# Side-chain replacements in a minibinder against the SD2-5 lectin domain

Target, the bulb-type lectin domain of Arabidopsis thaliana G-type lectin S-receptor-like serine/threonine-protein kinase SD2-5: FGGSQMNYINNDGIFLESNNSAFGFGFVTTQDSVTLFTLSIIHKSSTKLIWSANRASPVSNSDKFVFDDNGNVVMEGTEVWRLDNSGKNASRIELRDSGNLVVVSVDGTSIWESFD

Starting minibinder, 75 residues: GSSLVVRYYRFKNGRVLVYLRFFYPDEEDEDGHYRIFLYDPNNPDEDGELLEIADSEEEIDREFERLIAEQEALQ

Predicted complex (target, then binder):
Amino acid sequence: FGGSQMNYINNDGIFLESNNSAFGFGFVTTQDSVTLFTLSIIHKSSTKLIWSANRASPVSNSDKFVFDDNGNVVMEGTEVWRLDNSGKNASRIELRDSGNLVVVSVDGTSIWESFD
Amino acid sequence: GSSLVVRYYRFKNGRVLVYLRFFYPDEEDEDGHYRIFLYDPNNPDEDGELLEIADSEEEIDREFERLIAEQEALQ
Repeated sequence: FGGSQMNYINNDGIFLESNNSAFGFGFVTTQDSVTLFTLSIIHKSSTKLIWSANRASPVSNSDKFVFDDNGNVVMEGTEVWRLDNSGKNASRIELRDSGNLVVVSVDGTSIWESFD
Repeated sequence: GSSLVVRYYRFKNGRVLVYLRFFYPDEEDEDGHYRIFLYDPNNPDEDGELLEIADSEEEIDREFERLIAEQEALQ
């Protein structure tokens, strides 16, 4: 439980890693404040943010990230960013070795990608 | 289906409070669905100190807010 679930979040705010560990996805602080966040994909070795859900509108500390059983993806508390995947049979969210964040259907096909 | 809930709070002194719930549709383990951990940057090699366990989102959200207030009072 604890060890495997801690791979989904750590003290740097990362809660998903690609299998090759080159990319992380999570709550990334702004340069100006440790309590303001963007939900971002980071290339760890270069420290570059390759995608952000809310780059122009950082959110305050303690917001939730939710992937629900209808396949919706939500940053709660502020409603700054939302994916609505209802009716698309979403089953999981993956951060791939390319740095692409993908919502995958039960049949294995992609229904949303951060690279789109 | 499966779901994931993550909440993350970083204090100005560098400590981090985290709660995490991952719902696996294929697992039947019902012991402690939500857990809150406190990470201390002075102990970077630890998995974090387990502070609370709860079975409901309402209960763990209440405990998370309480622990935020408690930790801020210690700053």

The binder's first strand pairs with the target backbone at S62, F65 and F67. Binder V6 and Y8 face a largely hydrophobic patch formed by target I9, G13, F15, F27 and F37, while E57 and D61 on the binder's helix form salt bridges with target K64.

All structures and binding effects here are computed, not measured. Each round modifies the incumbent, the best design so far, and its replacements carry forward only where stated.

## Round 1: R10→F

Compared with the incumbent, the binder carrying R10→F shows a loss of predicted affinity. This first-strand arginine hydrogen-bonds to the backbone of target N11, which a phenylalanine side chain cannot do. Losing that bond may matter here, but the variant cannot be placed reliably.

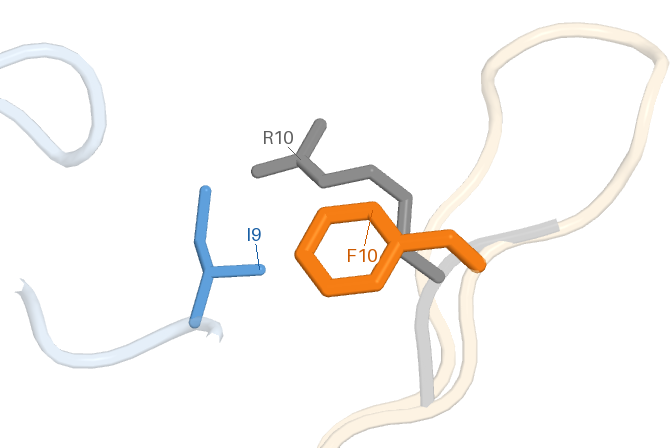
R10→F near target I9, with the old binder overlaid on the new pose, the old side chain gray, the new orange and the target blue. Here and below, any dashes link polar atoms that lie close in one sampled model; the discussion ignores those that don't recur across predictions.

## Round 2: R7→Y and Y9→S

With R7→Y and Y9→S, predicted binding probably weakens. In the incumbent's first strand, R7 contacts target S62 and K64, and Y9 rests against target N61. The new binding mode is uncertain, and neither replacement can be singled out.

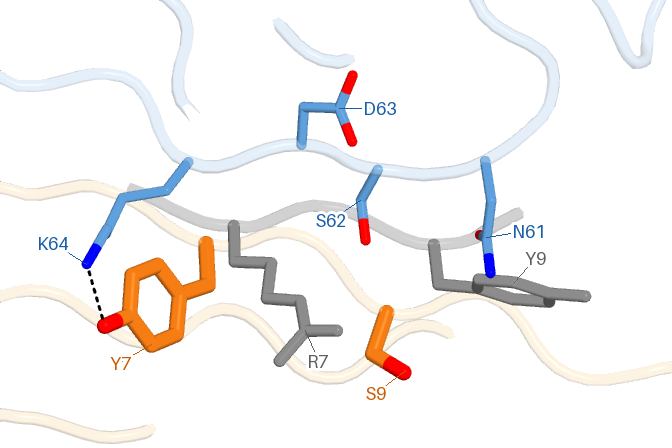
R7→Y and Y9→S beside target N61, S62, D63 and K64.

## Round 3: Y8→M and R10→F

This round tests Y8→M and R10→F. Predicted affinity worsens. Binder Y8 lies against target I9, G13, F27 and F37, where flexible methionine may be a poor substitute for a ring. However, no dependable pose emerges, and R10→F is already unfavorable alone.

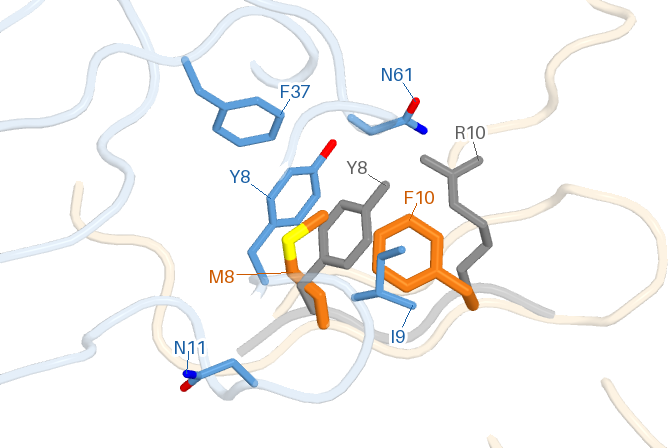
Y8→M and R10→F near target Y8, I9, N11, F37 and N61, with the old binder overlaid on the new pose.

## Round 4: V16→Q

For V16→Q, modelled binding gets worse. The second-strand valine only grazes target N11. Glutamine is longer and more polar, but without a reliable pose the contacts do not explain the loss.

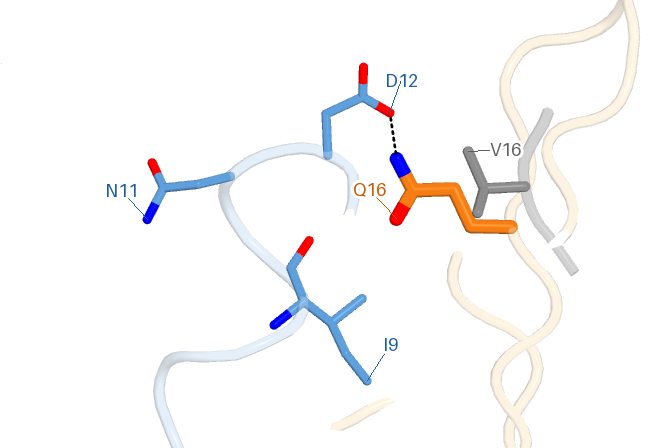
V16→Q near target I9, N11 and D12.

## Round 5: Y8→F, V18→R and Y39→K

Relative to the incumbent, the binder carrying Y8→F, V18→R and Y39→K gains predicted affinity, and all three carry forward. Binder F8 gives up the tyrosine's hydrogen bonds but still meets target G13, F27 and F37. Second-strand R18 adds hydrogen bonds to the backbone of target Y8 and I14, while third-strand K39 retains little contact with target N11. Their individual contributions are unresolved.

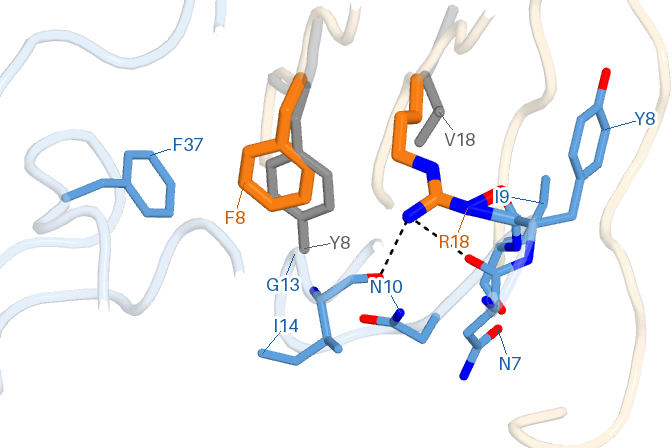
Y8→F and V18→R among target Y8, I9, G13, I14 and F37.

## Round 6: Y9→Q

With Y9→Q, predicted binding holds steady, and the incumbent stays. Glutamine preserves packing against target N61 and S62 and adds a hydrogen bond to S62 as the pose shifts. This polar surface apparently does not require a ring.

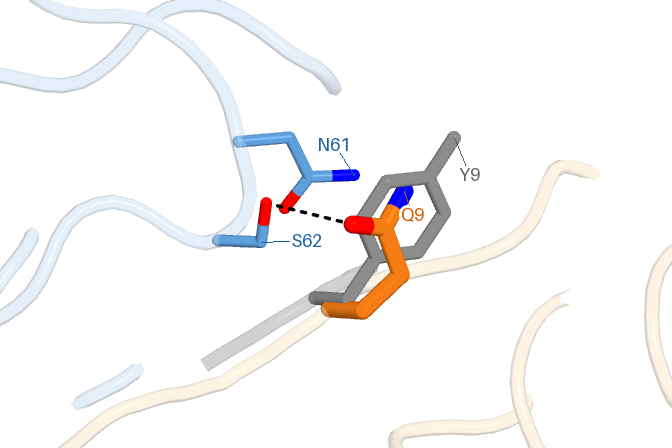
Y9→Q beside target N61 and S62.

## Round 7: Y19→E and P44→R

The replacements are Y19→E and P44→R. Predicted affinity worsens sharply. Second-strand Y19 only brushes target K64, and binder loop residue P44 has no persistent target contact. Glutamate could in principle pair with the lysine, but no reliable pose supports this or explains the loss.

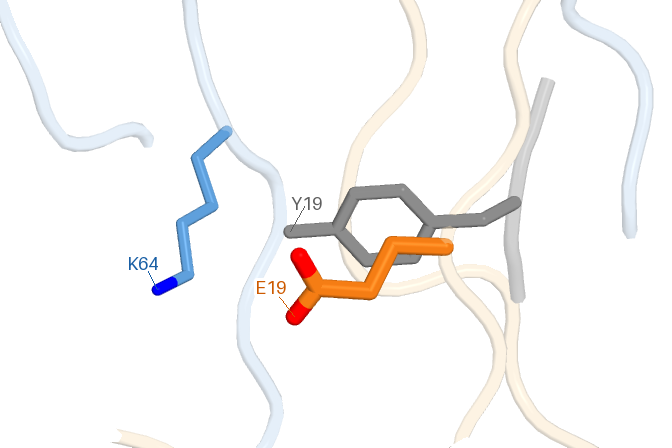
Y19→E beside target K64.

## Round 8: D47→V and D61→Y

For D47→V and D61→Y, computed binding gets worse. Binder loop position 47 loses a marginal contact with target I9, helix position 61 loses its salt bridge to target K64, and the pose shifts. The missing charge pair is a plausible cause, though it is not tested alone.

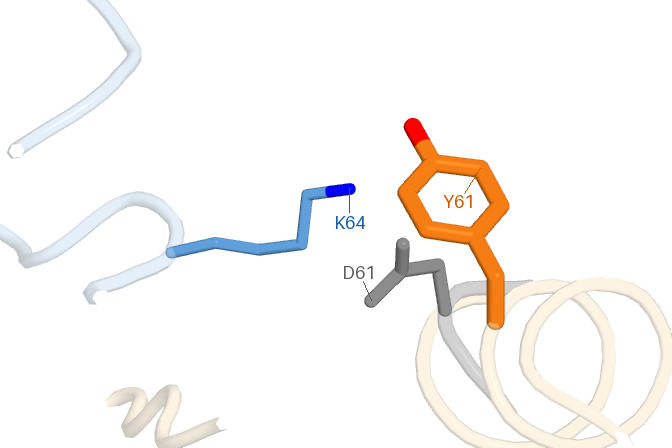
D61→Y beside target K64.

## Round 9: R10→F

Against the incumbent, the binder carrying R10→F shows a predicted gain in affinity, and the replacement is kept. Phenylalanine packs against target D12 and F37 while its backbone still bonds to target N61. The same replacement is unfavorable in round 1, so the benefit appears to depend on one or more of the round 5 changes.

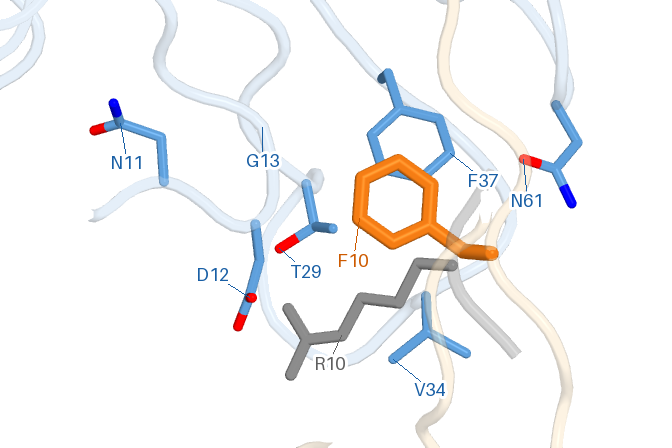
R10→F among target D12, T29, V34, F37 and N61.

## Round 10: F8→L, F37→I and E57→Y

With binder replacements F8→L, F37→I and E57→Y, predicted binding weakens greatly. They remove the ring lying against target G13, F15 and F27 and a charge paired with target K64. The binder's own F37, on its third strand, has no regular target contact. Either interface loss could contribute, but the new pose is unresolved.

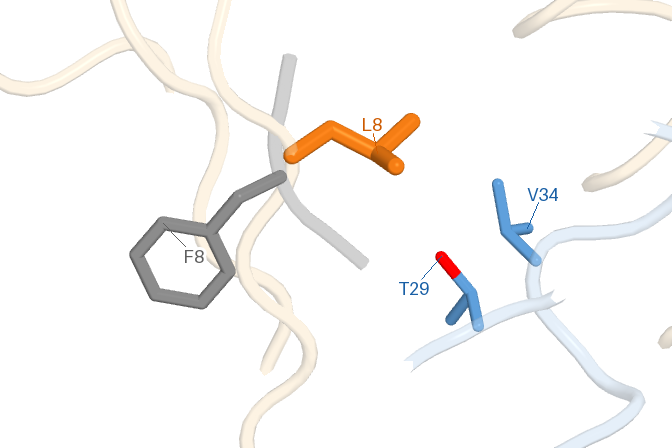
F8→L near target T29 and V34, with the old binder overlaid on the new pose.

## Round 11: Y24→A

This round tests Y24→A. Predicted affinity falls. The binder's loop tyrosine rests against target R92, whereas alanine contacts target Y8 instead. A methyl group probably cannot replace the broad surface that a ring offers arginine.

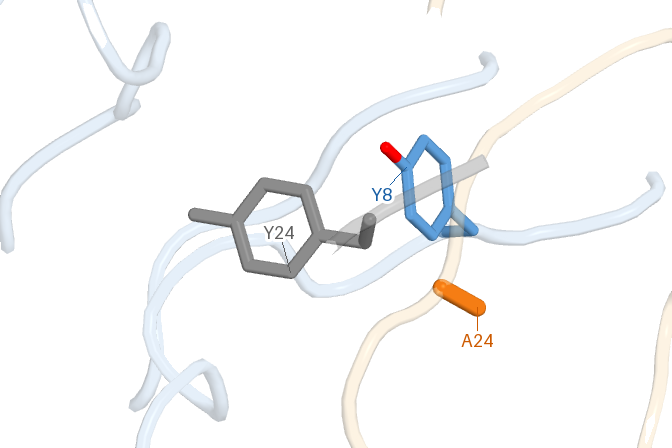
Y24→A near target Y8, with the old binder overlaid on the new pose.

## Round 12: R18→Y

For R18→Y, modelled binding probably gets worse. Binder position 18 moves from target Y8 to M6, and in the shifted pose binder V5 and Y19 lose interactions with target K64. The bulky ring may be hard to accommodate.

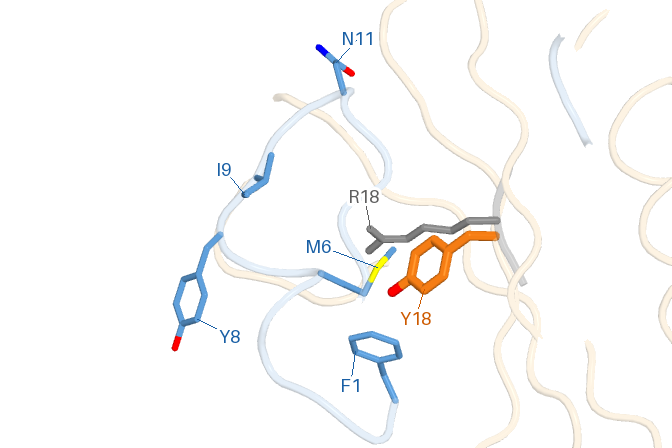
R18→Y among target F1, M6, Y8, I9 and N11.

## Round 13: R18→L and D47→I

Compared with the incumbent, the binder carrying R18→L and D47→I shows a large gain in predicted affinity, and both carry forward. Each new side chain only skims target I9, but binder F8, V16 and L20 gain packing against target I9, N11 and F1, respectively. Removing charges near a hydrophobic residue may let the surrounding interface settle, although neither replacement is tested alone.

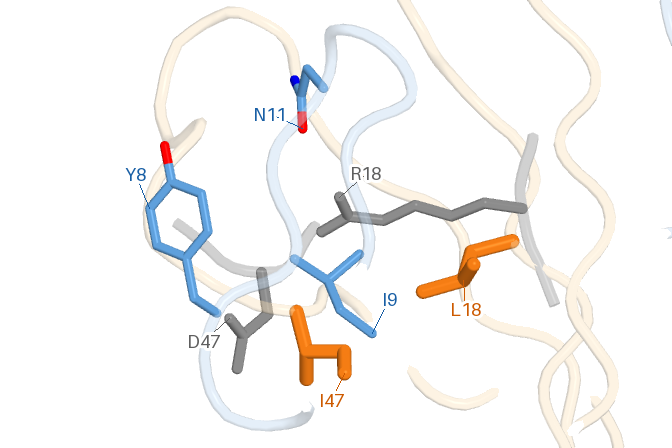
R18→L and D47→I near target Y8, I9 and N11.

## Round 14: L4→T and R35→S

With L4→T and R35→S, predicted binding weakens markedly. First-strand L4 nestles among target F15, L16, F65 and F67. Threonine keeps the backbone pairing but contacts target F1 and M6 instead, and third-strand position 35 loses target F1. The smaller, more polar threonine may underfill the hydrophobic site, though either replacement could contribute.

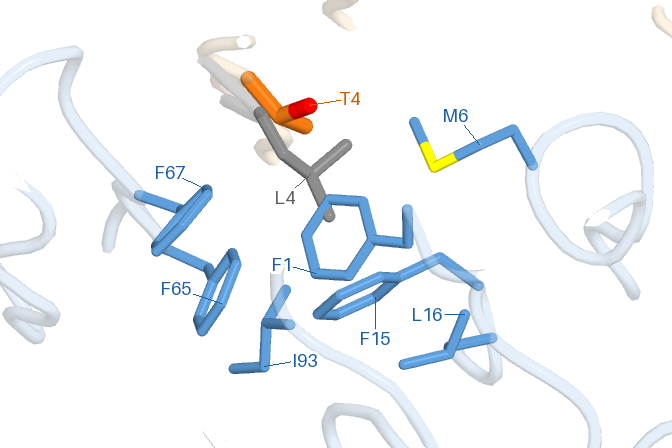
L4→T among target F1, M6, F15, L16, F65 and F67.

## Round 15: V16→Q

The replacement is V16→Q. Predicted affinity worsens, as in round 4. Glutamine keeps the packing against target N11 and adds a hydrogen bond to its backbone, but binder F8 and L20 lose target I9 and F1, respectively. The added bond apparently does not repay the lost hydrophobic contact.

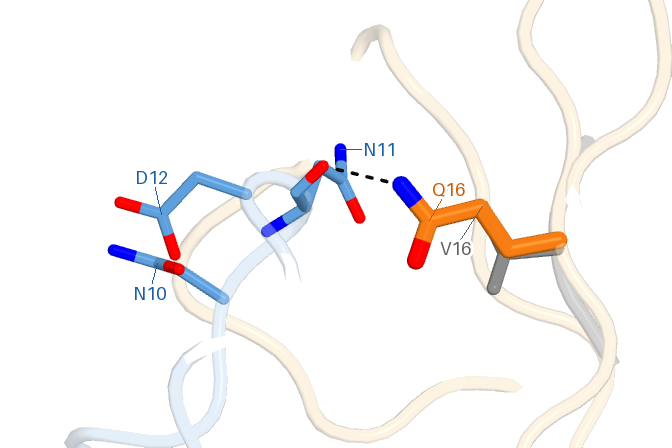
V16→Q beside target N10, N11 and D12.

## Round 16: F8→S and Y24→M

For F8→S and Y24→M, computed binding gets much worse. Serine hardly reaches the patch that binder F8 covers, methionine trades target F67, R92 and I93 for F1, and the pose shifts. Losing aromatic packing at two separate sites probably accounts for the decline.

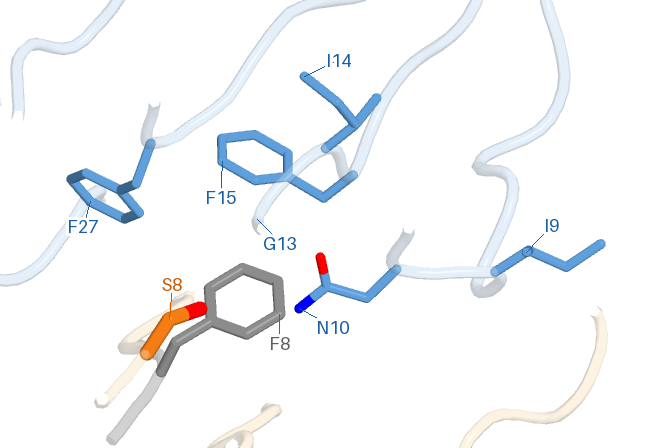
F8→S among target I9, G13, F15 and F27.

## Round 17: F8→N and F10→R

Relative to the incumbent, the binder carrying F8→N and F10→R shows a large loss of predicted affinity. Asparagine hydrogen-bonds to target Y8 instead of covering the hydrophobic patch, and arginine lies against target T29 and V34 instead of F37. Both positions still form backbone hydrogen bonds, suggesting that these cannot compensate for the missing rings.

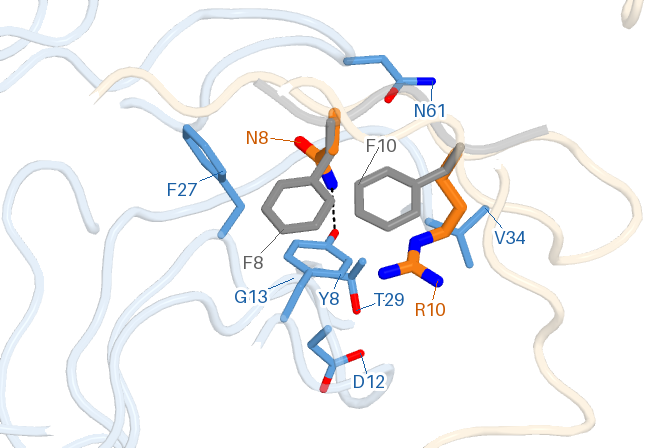
F8→N and F10→R among target Y8, F27, T29, V34 and N61.

## Round 18: L4→F, F10→R and Y24→F

With L4→F, F10→R and Y24→F, predicted binding weakens steeply. Binder F4 remains among hydrophobic residues, but binder F8 loses target I9 and F15, possibly through crowding. Binder R10 gives up target F37. Binder F24, lacking the hydroxyl, loses the bond to the backbone of target I93 and moves to target M6. The three effects cannot be separated.

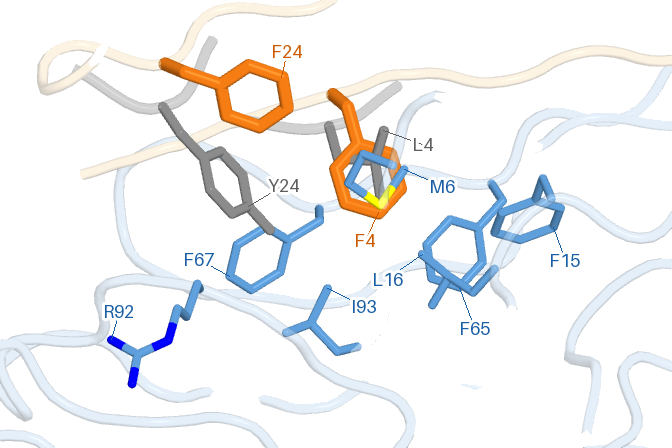
L4→F and Y24→F among target M6, F15, F65, F67, R92 and I93.

## Round 19: F8→E, F10→E and P44→F

This round tests F8→E, F10→E and P44→F. Predicted affinity worsens greatly. The binder adopts a different pose in which none of the new residues holds a target contact. Binder P44 only grazes target I9, N10 and N11 in the incumbent, so the likelier cause is the cost of burying carboxylates in the aromatic patch.

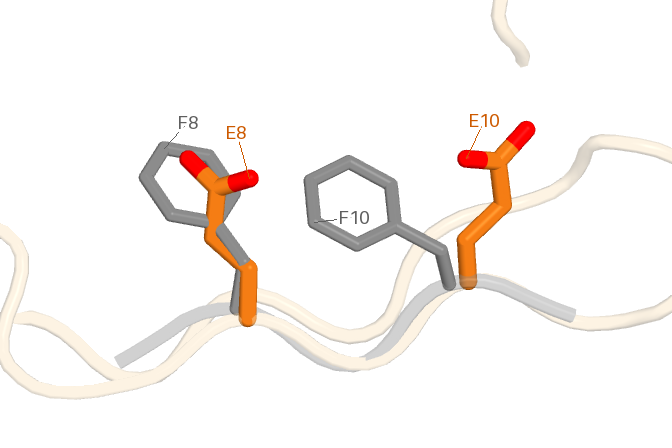
F8→E and F10→E, with the old binder overlaid on the new pose and no target residue close enough to draw.

## What the predictions favor

The best design overall comes from round 13: GSSLVVRFYFFKNGRVLLYLRFFYPDEEDEDGHYRIFLKDPNNPDEIGELLEIADSEEEIDREFERLIAEQEALQ

It carries Y8→F, R10→F, V18→L, Y39→K and D47→I. Its interface is modelled with confidence, and its predicted binding is far better than that of the start.

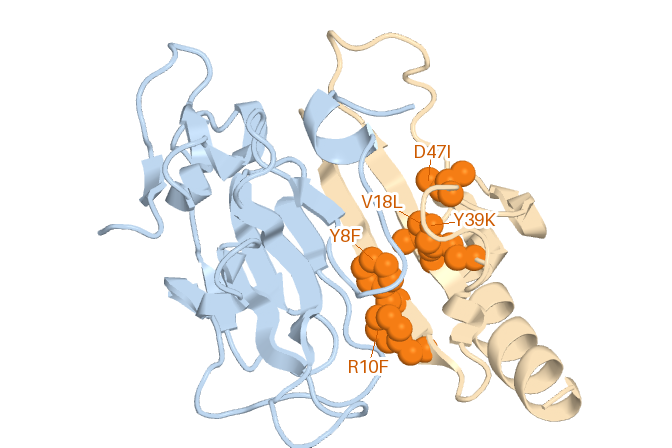
The final complex, with the target pale blue, the binder pale orange and side chains that differ from the start as orange spheres.

The predictions favor a binder strand that pairs with target F65 and F67 and presents hydrophobic side chains to the neighboring aromatic surface. Binder L4 sits against target F15, L16, F65 and F67, binder F8 against target I9, G13, F15 and F27, and binder F10 against target F37. Phenylalanine at position 10 helps only after the round 5 changes.

Around this core, the favored binder has valine at 16, aliphatic residues at 18 and 47, and tyrosine at 24 to meet target R92 and I93. It retains acids at 57 and 61 opposite target K64, while position 9 accepts tyrosine or glutamine.

The predictions disfavor glutamine at binder position 16, alanine at 24 and probably tyrosine at 18. On evidence from combined replacements, they also argue against nonaromatic residues at 8, charges at 10 once F8 is present, threonine or phenylalanine at 4, and removal of either salt bridge to target K64.